# Fitting a helical minibinder to a YlxP-like protein

How does a helix grip a surface built from strands? This site, on the YlxP-like protein from Peptoniphilus, mixes nonpolar side chains with polar groups and charges of both signs. A binder must fit its shape and repay the cost of stripping water from any polar atoms it covers.

The target sequence: MVIKGCRVKLRIFSPNSLKEKRRILKSLIQRMQSRFKNVSIAEVGDNDLWQSAIIGMAIVSKDIKYADEVMDKCIDFIDAFGEVEIVEIDVEYI

Our starting minibinder, 63 residues long: SDEEEEELFAGAAIFVAEVLASDGDEEVFEEAMERLRQQFPDDEEFFRELERRVRRAMRRRRQ

Computed backbone of the complex, before any changes:
């Protein structure tokens, strides 16, 4: 059993309010949850900051190469989303 | 089956994410594990290993 976790710190481009930041982040997370059904994805930090968010992701698999590939696809999706910028990535095998 | 294993692993990922998001809160851990065991009653050996590894990871984070 392989357990891979990833924390991604994001900068959100110029939201006009905390409400707008939360809308952008919710849209990102919901789209990722729809696309990556085997990955658990949630906001885990900087919840009250306008231009910053931390996303936590987890996958459980029997294949380390598969877990790595899926997690890389999740990161690529975030990078391509267009309304956020990845500032930091921390990866951990549990 | 592959589909049943995928469902088990997806449920386990939700458990891991909930526990990590709570910084290892024991009530969150116990409630999330209970939900997972009720959904997958035939996988106790898997859950014992899952618990052991997640508890170890939480100890490492606190050091």
């Amino acid at each position: 059993m392989v357990i891979k976790g990833c924390r991604v710190k994001l900068r959100i481009f110029s939201p006009n309010s905390l409400k707008e930041k939360r809308r952008i982040l919710k849209s990102l997370i919901q789209r990722m949850q729809s696309r990556f059904k085997n990955v658990s994805i949630a906001e885990v930090g900087d919840n009250d900051l306008w231009q910053s968010a931390i996303i936590g992701m987890a996958i459980v698999s029997k294949d380390i190469k598969y877990a790595d590939e899926v997690m890389d696809k999740c990161i690529d999706f975030i990078d391509a989303f267009g309304e956020v910028e990845i500032v930091e990535i921390d990866v951990e095998y549990i | 089956s592959d589909e049943e294993e995928e469902e088990l692993f997806a449920g386990a990922a939700i458990f891991v994410a909930e526990v990590l998001a709570s910084d290892g809160d024991e009530e969150v851990f116990e409630e999330a594990m209970e939900r997972l065991r009720q959904q997958f009653p035939d996988d106790e050996e898997f859950f014992r290993e899952l618990e052991r590894r997640v508890r170890r990871a939480m100890r490492r984070r606190r050091q």

All structures and outcomes here are computational predictions, untested by experiment. Each trial edits the running best, initially the starting design, and is compared with it.

## Trial 1

We begin with R to S at position 60, in the binder's third helix, where the arginine forms a salt bridge with target E92. Predicted affinity is essentially unchanged, and we keep R60. Serine makes no lasting contact, so this bridge seems to contribute little in the starting design.

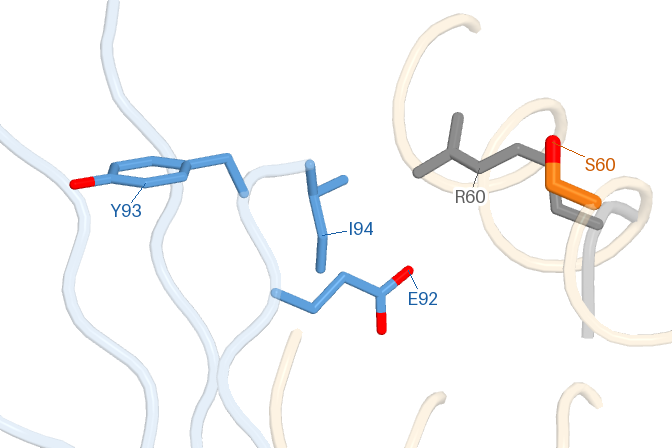
R to S at position 60 near target E92, Y93 and I94, with the old side chain gray, the new one orange and target residues blue. Throughout, dashed lines are the polar contacts of just the one model drawn; the text follows the consensus of the predictions, so the two can differ.

## Trial 2

Next comes A to G at position 12, where the first helix rests its alanine against target V60. The modelled interaction gets much stronger, and this becomes the running best.

Glycine only grazes V60, but binder I14 gains a backbone hydrogen bond with target S40, and binder A17 now meets target I41 and M57. Removing a methyl group probably lets the helix settle closer to the strands.

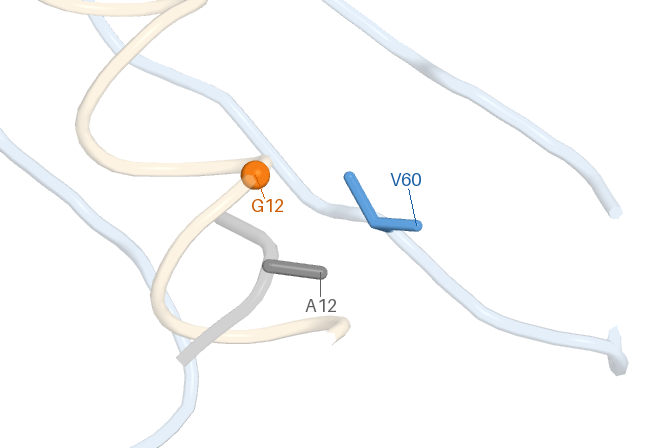
A to G at position 12, beside target V60.

## Trial 3

Now take R to E at position 56, a third-helix site with no persistent target contact. The variant is far inferior by the score, so R56 stays. Glutamate finds no partner either, and the contacts do not explain the loss. Reversing the charge might disturb the helix or its longer-range attraction to the target.

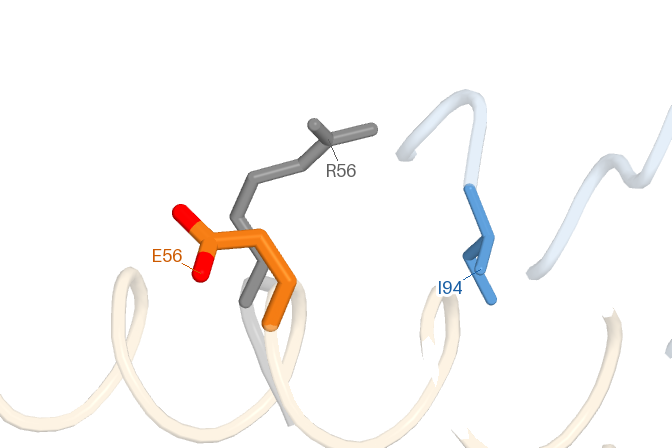
R to E at position 56, with target I94.

## Trial 4

In the running best, binder R61 forms salt bridges with target D90 and E92. Changing R to A at position 61 is predicted to diminish binding greatly, and we retain arginine. Alanine reaches neither carboxylate, suggesting that this charge pairing helps anchor the helix's end.

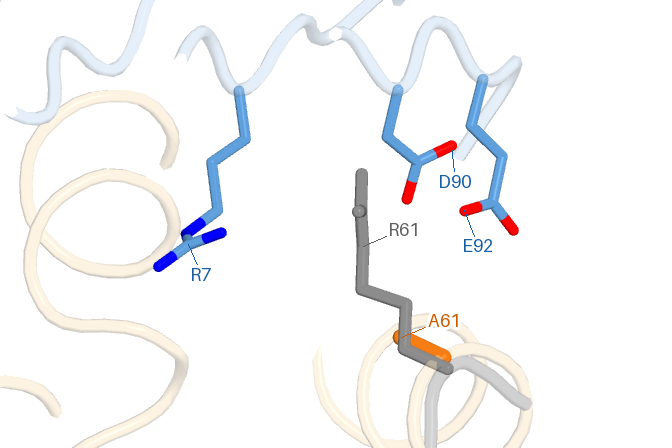
R to A at position 61, with target R7, D90 and E92.

## Trial 5

Binder R53 hydrogen-bonds to the backbone of target M1 and lies against target M1, I3 and I94. With R to K at position 53, predicted affinity is much lower, and the edit is dropped.

Lysine keeps the hydrogen bond and the I94 contact but loses the other packing. Binder L20 also leaves I94, and binder R61 approaches the like-charged target R7. Positive charge alone seems insufficient; arginine's broad, flat tip may supply the fit.

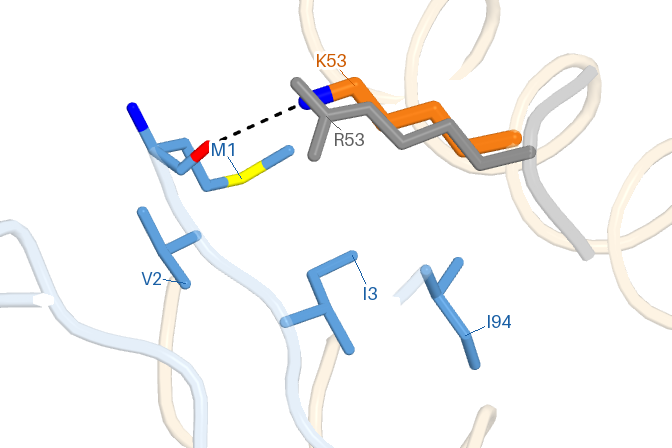
R to K at position 53, with target M1, V2, I3 and I94.

## Trial 6

At that same arginine, we try R to E at position 53. The modelled interaction gets far weaker, so R53 remains. Glutamate touches only target I94. Although some packing appears elsewhere, binder E5 and F9 lose their hold on target K62. Unable to donate arginine's hydrogen bond, glutamate may let the whole binder shift.

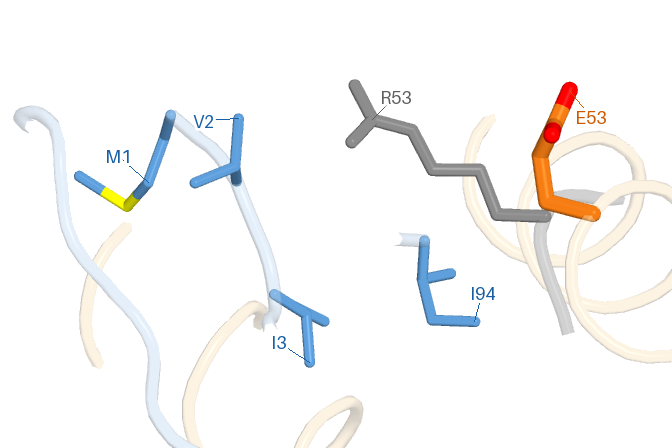
R to E at position 53, with target M1, V2, I3 and I94.

## Trial 7

Two edits arrive together: V to I at position 54 and R to A at position 56. The valine brushes target I94, while the arginine has no regular partner. By the score, the pair is far inferior, and neither is kept.

Contacts at both positions look much as before, yet the interface rearranges, and binder I14 loses its hydrogen bond to target S40. The helices may have shifted, but we cannot say which edit is responsible.

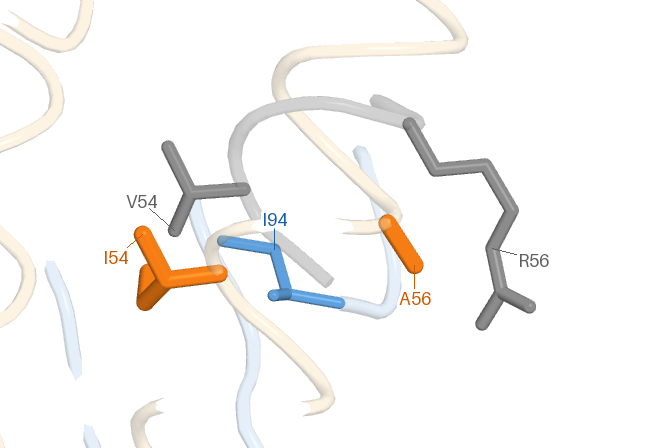
V to I at position 54 and R to A at position 56, with target I94.

## Trial 8

Here we combine R to Y at position 53 with V to K at position 54. Both old residues touch target I94, the valine only lightly, and R53 also engages target M1 and I3. The pair is predicted to diminish binding sharply and is discarded. No reliable bound arrangement emerges. Losing arginine's contacts or putting charge at a nonpolar position could each contribute.

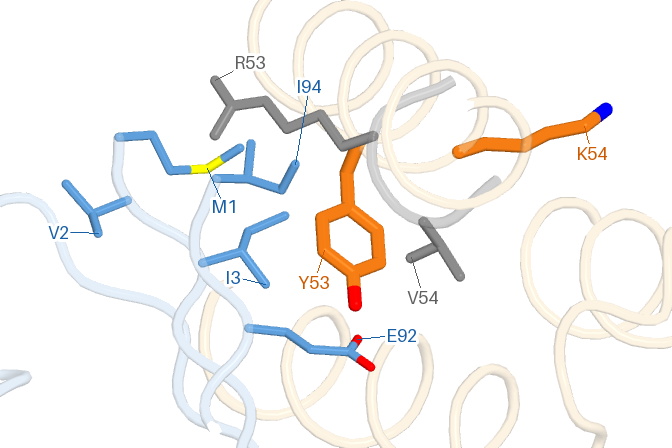
R to Y at position 53 and V to K at position 54, with target M1, I3 and I94.

## Trial 9

Back on the first helix, binder L20 sits against target G5 and I94 and makes a backbone hydrogen bond with target R7. We change L to H at position 20. Predicted affinity is far lower, so leucine stays. The variant cannot be placed with confidence; a polar, rigid ring is probably a poor substitute for leucine on this patch.

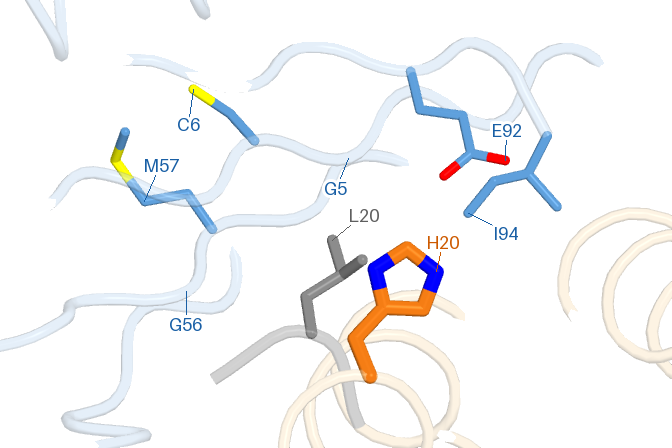
L to H at position 20, with target G5, C6, M57 and I94.

## Trial 10

Consider F to W at position 9 with I to S at position 14. The phenylalanine covers target M1, V60, S61 and K62, while I14 touches target S40 and bonds to it through the backbone. The modelled interaction becomes much weaker, and we keep neither edit.

Tryptophan holds those partners except M1, serine scarcely reaches S40, and binder A13 and A17 lose packing. The larger ring may lift the helix, or the smaller serine may support it poorly.

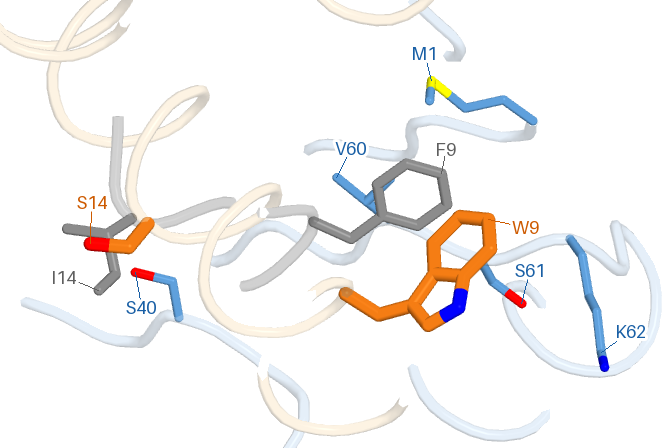
F to W at position 9 and I to S at position 14, with target M1, S40, V60, S61 and K62.

## Trial 11

In the loop after the first helix, we try G to Y at position 24, where glycine has no stable target contact. This is predicted to boost binding, and Y24 joins the running best.

Tyrosine hydrogen-bonds to target E92, while binder R61 gives up its bridge to E92 and sits near the positive target R7. The loop's new reach apparently outweighs those costs.

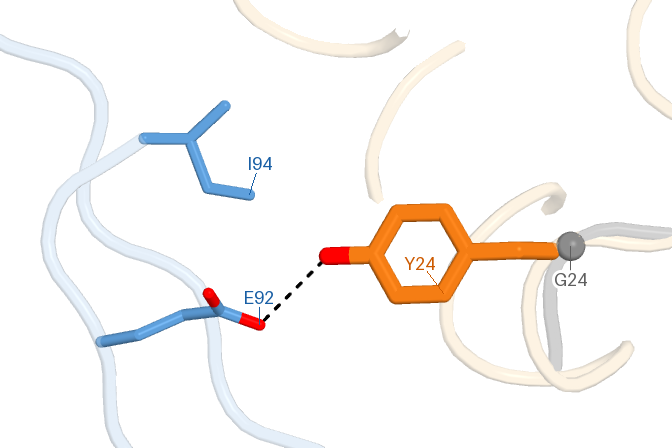
G to Y at position 24, with target E92 and I94.

## Trial 12

Now we pair G to E at position 12 with L to K at position 20. The glycine skims target V60, and the leucine covers target G5 and I94. The result is far inferior by the score and is set aside. Its placement on the target is uncertain. Either edit could force a charge into a close, nonpolar contact, where shedding water is costly.

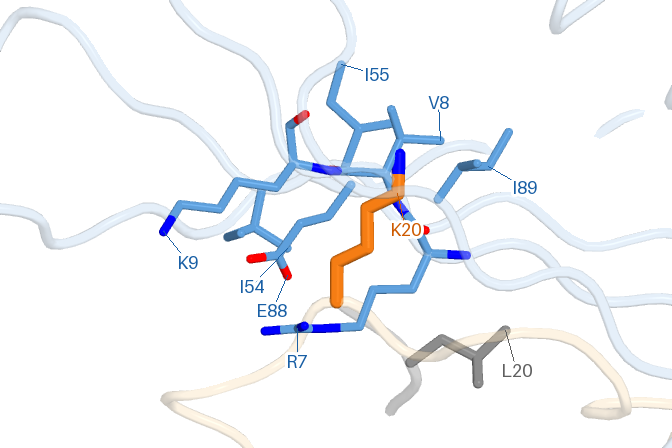
L to K at position 20, with the variant laid onto the earlier design's pose, near target R7, V8, K9, I54 and I55.

## Trial 13

Binder A17 nestles against target S40, I41 and M57. Changing A to N at position 17 leaves predicted affinity about level, so alanine stays.

Asparagine hydrogen-bonds to the backbones of target S40, G56 and M57, and to the S40 side chain. However, binder I14 loses its own bond to S40, and packing shifts elsewhere. The new bonds may only repay those losses and the cost of burying an amide.

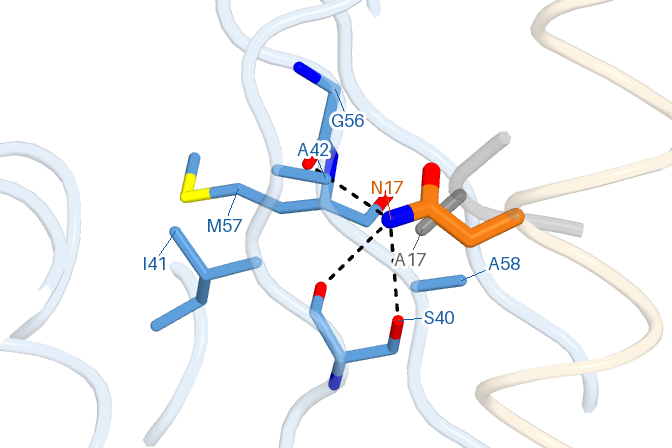
A to N at position 17, with target S40, I41, G56, M57 and A58.

## Trial 14

Next are I to T at position 14 and E to S at position 51. The isoleucine lies against target S40; the glutamate, on the third helix, has no steady target partner. The modelled interaction gets stronger, and both edits enter the running best.

Threonine keeps the backbone hydrogen bond to S40 and adds one through its side chain. Binder S51 remains out of contact, and binder R61 no longer crowds target R7. Threonine, branched like isoleucine but bearing a hydroxyl, offers a plausible explanation, though neither edit is tested alone.

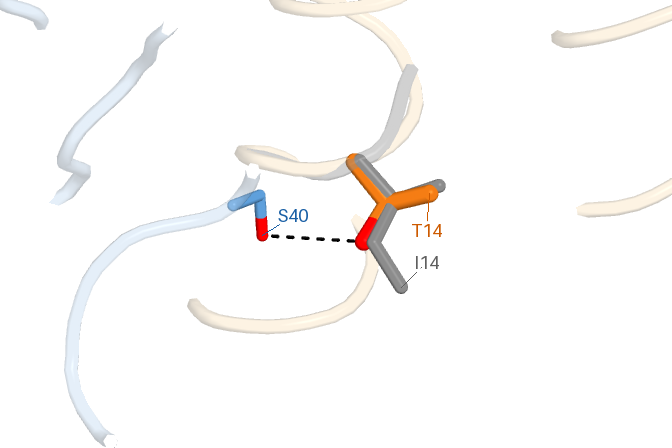
I to T at position 14, beside target S40.

## Trial 15

Early in the first helix, binder E5 forms a salt bridge with target K62. With E to P at position 5, predicted affinity is lower, and we retain glutamate. Proline makes no sustained contact. The missing bridge is a likely cause, and proline may also distort the helix.

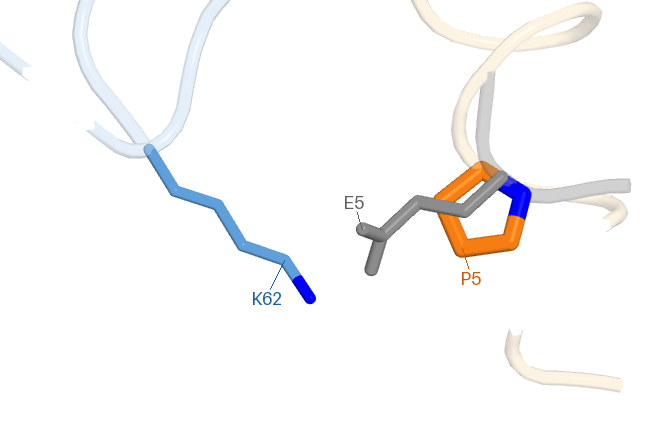
E to P at position 5, beside target K62.

## Trial 16

We turn to E to R at position 31, in the second helix, and R to N at position 62, in the third. Neither old residue consistently touches the target. The variant is about equal by the score and is not adopted. The replacements also lack contacts, probably because both face solvent.

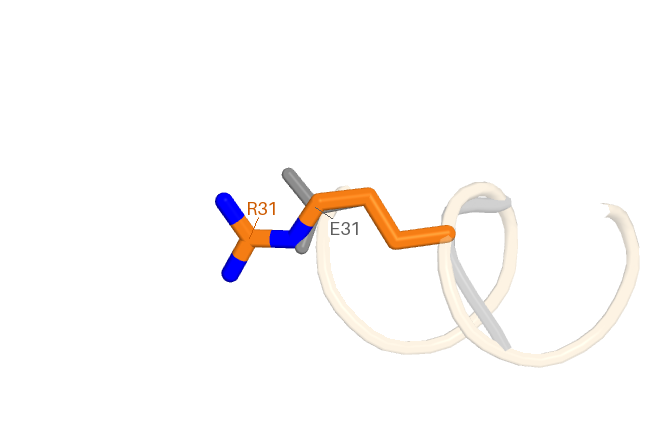
E to R at position 31, with no target residue near enough to draw.

## Trial 17

Take E to A at position 6, a first-helix site without a lasting target contact. The modelled interaction hardly changes, and E6 stays. Alanine does not engage the target either, suggesting that this charge matters little to the interface.

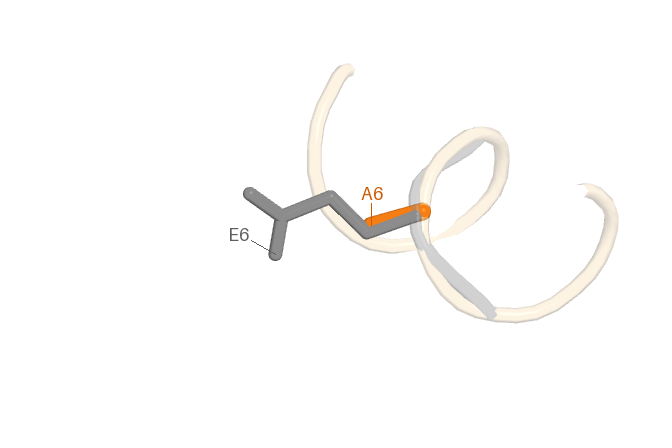
E to A at position 6, with no target residue near enough to draw.

## What this target wants

The overall best comes from trial 14 and carries four edits: A to G at position 12, I to T at position 14, G to Y at position 24 and E to S at position 51. Its predicted affinity is far higher than the starting design's, and its interface is modelled with confidence.

Its sequence: SDEEEEELFAGGATFVAEVLASDYDEEVFEEAMERLRQQFPDDEEFFRELSRRVRRAMRRRRQ

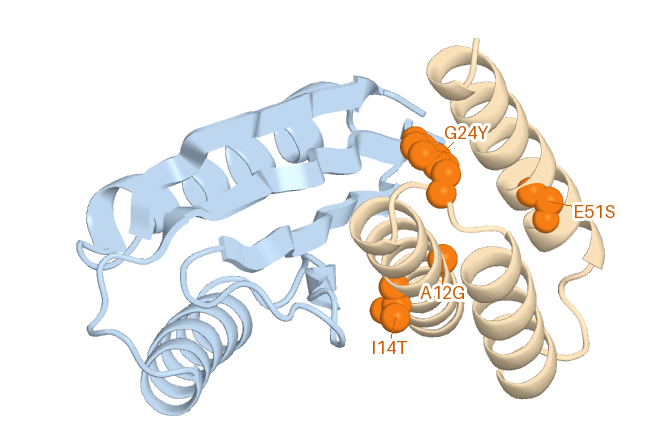
The final complex, with the target pale blue, the binder pale orange and side chains that differ from the start as orange spheres.

The predictions favor a first helix lying close to the target's strands, with glycine at position 12 and nonpolar packing from binder F9, A13, V16, A17 and L20. Around that core, they favor binder E5 opposite target K62, R53 across target M1, I3 and I94, and R61 beside target D90. Binder T14 suits target S40, although its benefit is not isolated. Tyrosine is favored at position 24, though its bond to target E92 does not persist in the final model.

The predictions argue against replacing binder R53 or R61, reversing the charge at position 56, or placing proline at position 5 or a polar side chain at position 20. Added hydrogen bonds are expected to help only when they bring more than they displace.